# Designing a minibinder for YoeB

The target is the bacterial putative mRNA interferase YoeB.

Target sequence: MKLVWTLSSWDDYEFWQRTDARMVEKINDLIRNAKRTPFAGLGKPEPLKGDMAGYWSRRITAEHRFVYRVSGSGSEQRLEVIQCRFHYQ

Starting binder: SEEEELEDELILRGSPTAIRAAARLAARPPPGVDPSALAEIAIEVTPDGQIRIEVTDVNGNRDVLIGPGDIPEDEVLAFFVEFLRR

Backbone model:
């Protein structure tokens, strides 16, 4: 499974690298868990709706969400990180 | 499994390195390089235990850098610069 970063999500991750290493650790735990169980487990994963249909959300903290999408199948799966700072919407 | 845990740790070492390289590029872009043309960074582990960094630009062009889990950040930065100059 590939771990995929986009402009917004790597900016979010770099922000945490500079400002709060504990947030980086929490995000890494979510990534490890999402790789093994994409739709269940750590951070109360829930599917998003409307314009964000196909994306999933897990809690990092009360204020911050880990938003991701899983695409592909089997050994060709991609875990695409969309956002890891702030709440969506 | 132990293999999955090792793979995770390699990916989570490679991701911060590539992300820091992208941040440095954005902060001080060389002449003729537009950092906003970099659209995706994808990280995976090769069958022989190396890190594979794939970049995609906004036009869908792609290139790949393969190296050890401790690949130097400066090497990743140089790779991004070379890719964006093409």
């Amino acid at each position: 499974m590939k771990l995929v970063w986009t402009l917004s999500s790597w900016d979010d991750y770099e922000f945490w690298q500079r400002t709060d290493a504990r947030m980086v650790e929490k995000i890494n735990d979510l990534i490890r868990n999402a790789k093994r169980t994409p739709f269940a487990g750590l951070g109360k994963p829930e599917p998003l709706k409307g314009d964000m249909a196909g994306y999933w959300s897990r809690r990092i903290t009360a204020e911050h969400r880990f938003v991701y999408r899983v695409s592909g199948s089997g050994s060709e799966q991609r875990l695409e990180v969309i956002q890891c700072r702030f709440h969506y919407q | 499994s132990e293999e999955e845990e090792l793979e995770d740790e390699l990916i989570l070492r490679g991701s911060p390195t590539a992300i820091r390289a992208a941040a440095r590029l954005a902060a001080r872009p060389p002449p003729g390089v537009d950092p906003s043309a970099l659209a995706e960074i994808a990280i995976e582990v090769t069958p022989d235990g190396q890190i594979r960094i794939e970049v995609t630009d906004v036009n869908g062009n792609r290139d790949v850098l393969i190296g050890p889990g401790d690949i130097p950040e400066d090497e990743v930065l140089a790779f991004f610069v070379e890719f964006l100059r093409r």

All structures and binding effects here are computational predictions, not experimental measurements.

## Step 1: R52D

Does the R52D variant hold the target as well as the starting binder?

Prediction: No, it holds less well. In the binder's second strand, R52 lies near the like-charged target K2. Aspartate removes that pairing but makes no lasting contact. The contacts do not explain the loss; aspartate may suit this strand poorly.

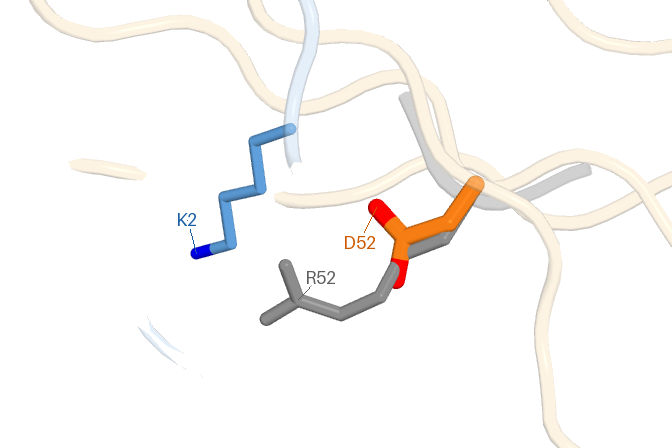
R52D near target K2, with the old side chain gray, the new one orange and target residues blue. Dashes in these pictures mark polar contacts in a single prediction; the discussion ignores those that don't recur across predictions.

## Step 2: E40D

Would E40D outcompete the parent sequence, the best design so far?

Prediction: No, it would lose heavily. E40, in the binder's first strand, packs against target V4 and forms a salt bridge with target R78, though near the like-charged E80. Aspartate keeps only the V4 contact, and is probably too short to replace the bridge with anything useful.

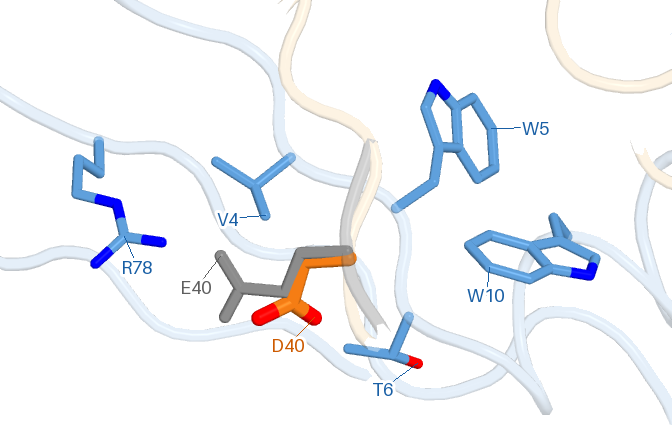
E40D with target V4, T6 and R78.

## Step 3: D8W

Is D8W likely to gain or lose affinity?

Prediction: It is likely to lose a great deal. On the binder's first helix, D8 rests against target R32 and K35 and forms salt bridges with K35 and R36. Tryptophan contacts target M1, L3, I31 and K35, but this packing apparently cannot replace an acid beside a basic patch.

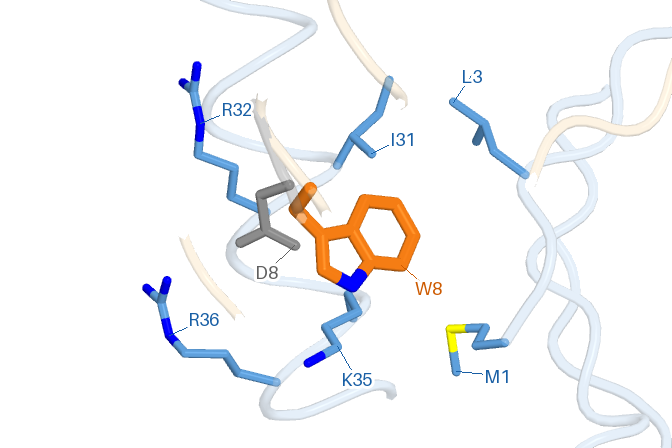
D8W with target L3, R32, K35 and R36.

## Step 4: T17I

Does binding rise after T17I?

Prediction: Yes, it rises, and T17I enters the parent sequence. Neither residue makes a steady target contact, so the interface offers no direct explanation. Isoleucine may stabilize the binder's first helix, since it suits helices better than threonine does.

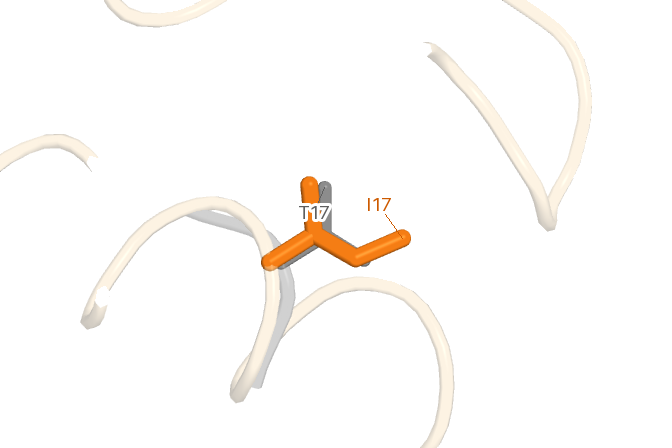
T17I, with no target residue close enough to show.

## Step 5: L12V

Should L12V be avoided?

Prediction: Yes, binding drops sharply. L12, on the binder's first helix, nestles against N28, I31 and R32 of a target helix. Valine loses these contacts and the binder docks differently, suggesting that leucine's reach helps fix its position.

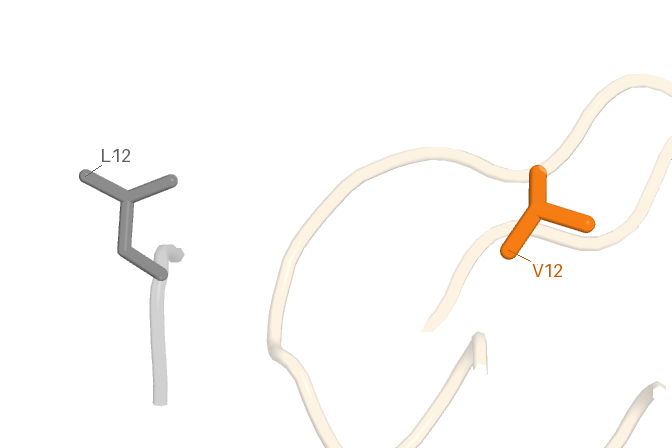
L12V, with the old binder laid onto the new pose and no target residue close enough to show.

## Step 6: I43V

Does the I43V variant hold on as well as the parent sequence?

Prediction: Yes, about as well; the parent sequence stays unchanged. This first-strand position forms a backbone hydrogen bond with target L3. Valine also favors strands and keeps the bond, so the missing carbon seems unimportant.

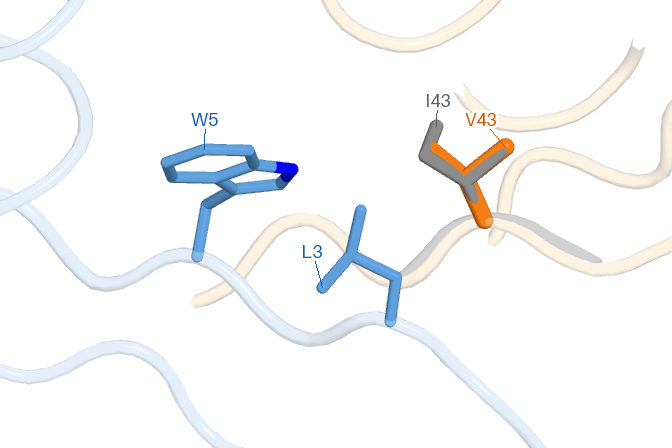
I43V with target L3 and W5.

## Step 7: E5Q

Would E5Q outcompete the parent sequence?

Prediction: Plausibly not; they look evenly matched, so E5 stays. Early in the binder's first helix, glutamate and glutamine both only graze target R36. The charge here probably contributes little.

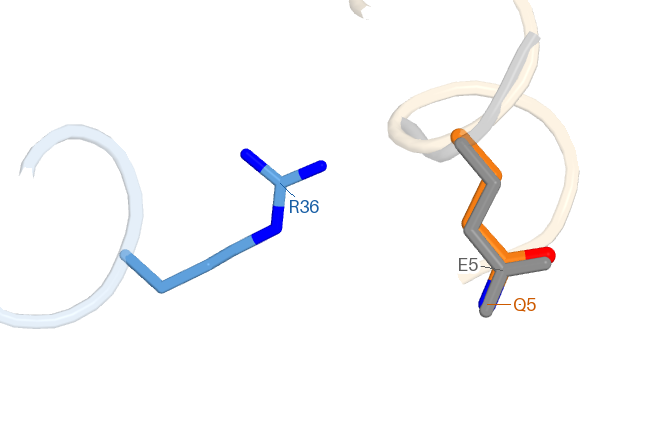
E5Q near target R36.

## Step 8: I19R

Is I19R likely to gain or lose affinity?

Prediction: It is likely to lose substantially. From the binder's first helix, I19 packs against target W5, W10, Y13 and E14. With arginine, no reliable binding pose emerges. A long, charged side chain probably fits this largely aromatic surface badly, despite the nearby acid.

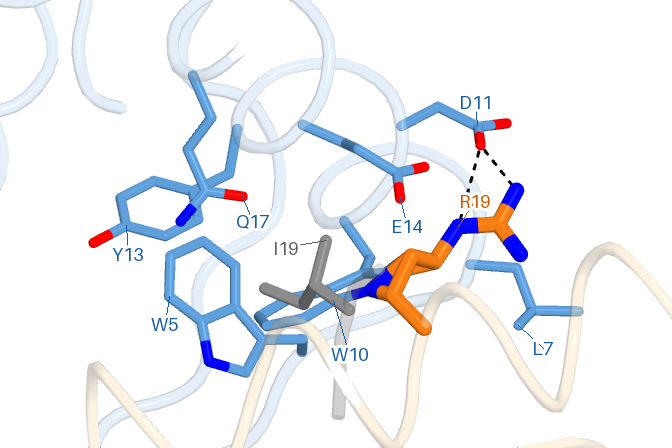
I19R with target W5, W10, Y13 and E14.

## Step 9: A42K

Does binding rise after A42K?

Prediction: No, it falls steeply. A42, in the binder's first strand, lightly touches target K2, L3 and V4. Lysine packs against K2 and V4 but brings a positive charge beside K2. Binder E54 loses its salt bridge to K2, binder R52 no longer sits near K2, and binder D8 stops packing against target R32. Repulsion and crowding plausibly disturb the interface.

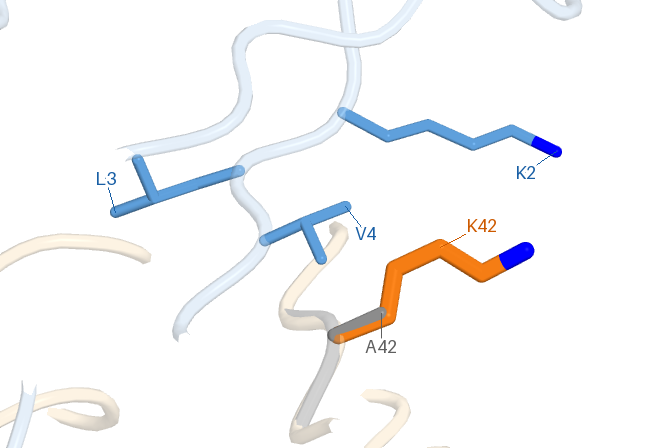
A42K with target K2, L3 and V4.

## Step 10: E5W

Should E5W be avoided?

Prediction: Not necessarily; it is neutral, and E5 is kept. Even tryptophan only brushes target R36, as glutamate does. Together with E5Q, this suggests a tolerant position at the interface's edge.

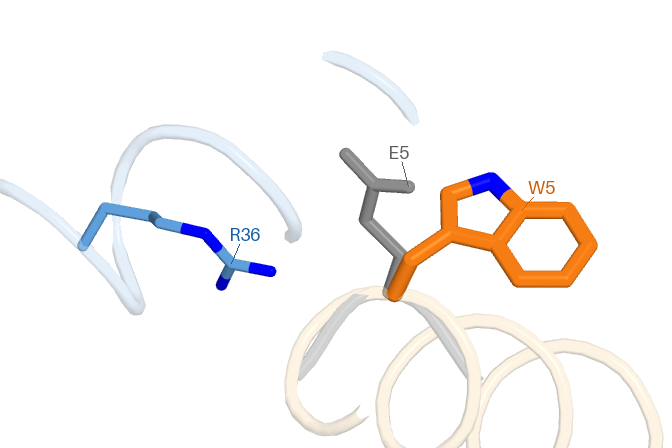
E5W near target R36.

## Step 11: I41D

Does the I41D variant hold on as well as the parent sequence?

Prediction: No, it holds far less well. I41, in the binder's first strand, makes a backbone hydrogen bond with target W5 and packs against target W10. The variant cannot be placed on the target with confidence. Aspartate likely both buries a charge and weakens the strand pairing.

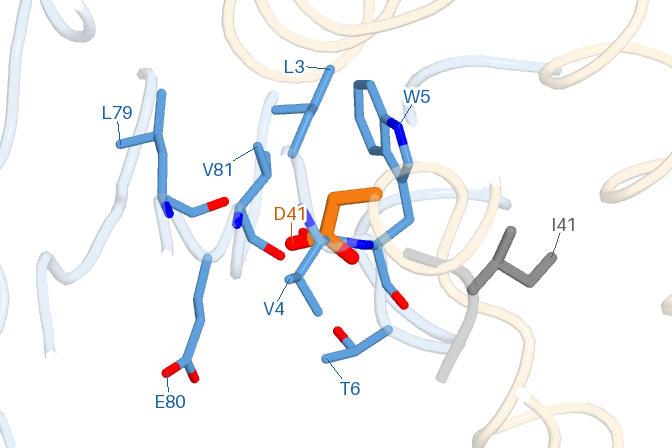
I41D laid onto the earlier design's pose, with target L3, V4, W5 and T6.

## Step 12: A39D

Would A39D outcompete the parent sequence?

Prediction: Plausibly not; the two are about level, and A39 remains. Either side chain at this first-strand position only skims target W5, T6, L7 and W10. The charge probably stays exposed to water, where it costs little.

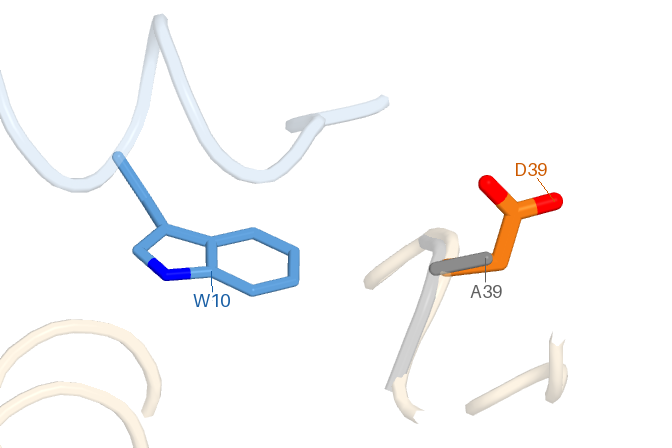
A39D near target W10.

## Step 13: L12W

Is L12W likely to gain or lose affinity?

Prediction: A large loss is likely. Leucine fits against target N28, I31 and R32, whereas tryptophan leaves the binding pose uncertain. With the smaller valine also faring badly, this site appears selective for size and shape as well as hydrophobicity.

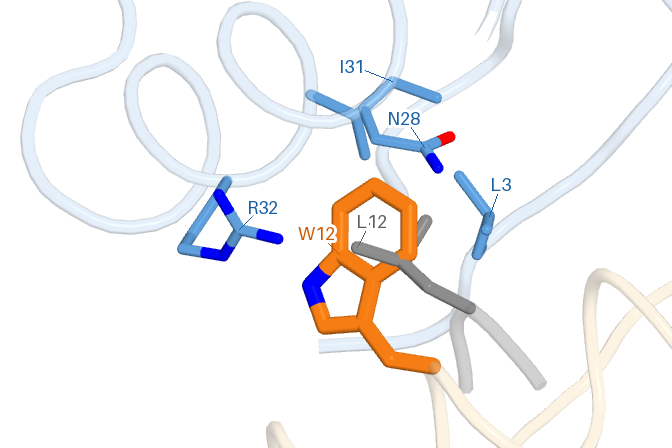
L12W with target L3, N28, I31 and R32.

## Step 14: R52Q

Does binding rise after R52Q?

Prediction: No, it stays flat, and R52 is retained. Glutamine removes the positive charge near target K2 and forms no steady contact. That repulsion therefore seems minor, and the loss with R52D probably reflects aspartate itself rather than the missing arginine.

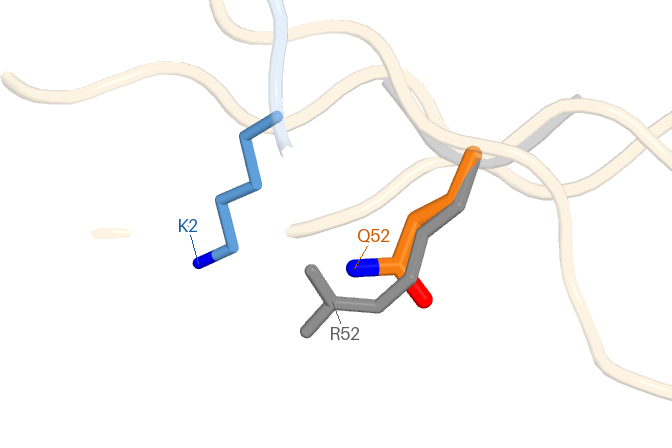
R52Q near target K2.

## Step 15: P16A

Should P16A be avoided?

Prediction: No, it boosts binding and joins T17I in the parent sequence. In the binder's first helix, proline packs against target Y13, while alanine only grazes target Y13 and Q17. Lighter contact does not explain a gain. Alanine may instead improve the helix by supplying the backbone NH that proline lacks.

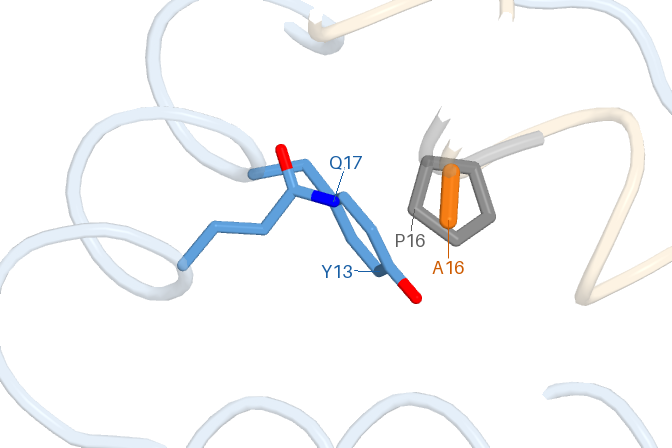
P16A with target Y13 and Q17.

## Step 16: E54V

Does the E54V variant hold on as well as the parent sequence?

Prediction: Yes, about as well, so E54 stays. Valine gives up the salt bridge from the binder's second strand to target K2 and adds no lasting contact. The bridge may be worth little, or valine's preference for strands may offset its loss.

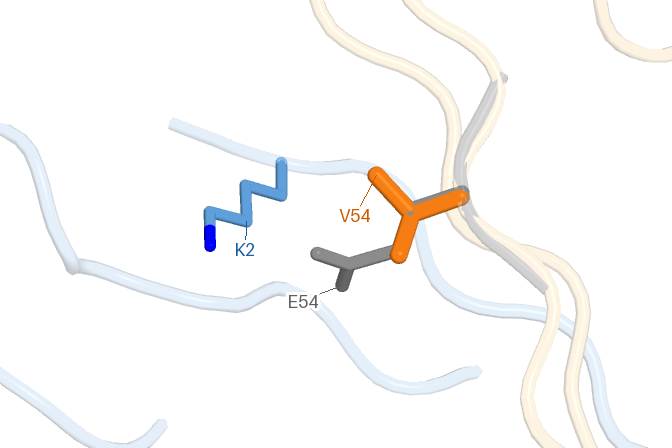
E54V near target K2.

## Step 17: E40Y

Would E40Y outcompete the parent sequence?

Prediction: Plausibly not; they look evenly matched, and E40 is kept. Tyrosine loses the salt bridge to target R78 but packs against target V4 and T6. Binder A42 gains packing against target K2 and V4, and binder E44 gains a salt bridge to K2, while binder D8 stops packing against target K35. Unlike aspartate, tyrosine seems to compensate for the lost bridge.

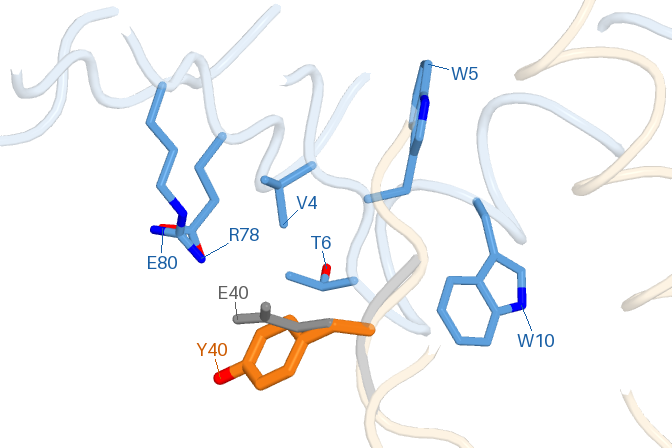
E40Y with target V4, T6, R78 and E80.

## What does YoeB want from a binder?

The best design is P16A/T17I, predicted to bind far better than the starting binder, with a confidently modelled interface.

Final binder: SEEEELEDELILRGSAIAIRAAARLAARPPPGVDPSALAEIAIEVTPDGQIRIEVTDVNGNRDVLIGPGDIPEDEVLAFFVEFLRR

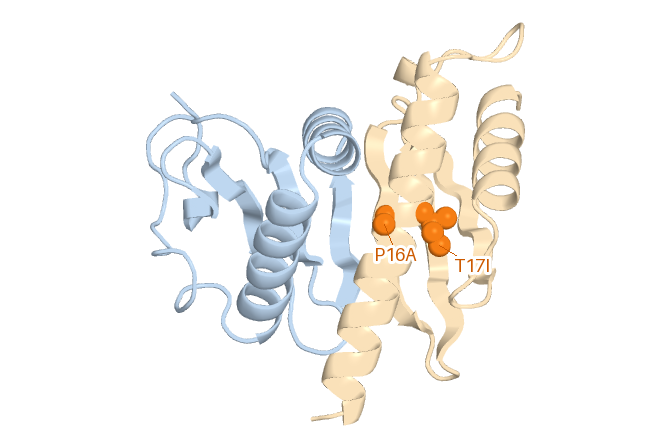
The final complex, with the target pale blue, the binder pale orange and the substituted side chains as orange spheres.

The predictions favor a helix and a strand that grip the target together. On the binder's helix, they favor leucine at 12 against target N28, I31 and R32, and isoleucine at 19 against target W5, W10 and Y13. An acid at binder position 8 suits target K35 and R36, with binder E4, E7 and E9 adding salt bridges to the same basic patch. Alanine at 16 and isoleucine at 17 are preferred, perhaps because they support the helix.

On the binder's strand, positions 41 and 43 pair through their backbones with target W5 and L3. The predictions favor hydrophobic isoleucine at 41, isoleucine or valine at 43, small alanine at 42, and glutamate or tyrosine at 40. Binder positions 5, 39 and 54 tolerate the substitutions tried.

The predictions argue against charges at binder positions 19 and 41, a smaller or bulkier residue at 12, tryptophan at 8, lysine at 42, and aspartate at 40 or 52.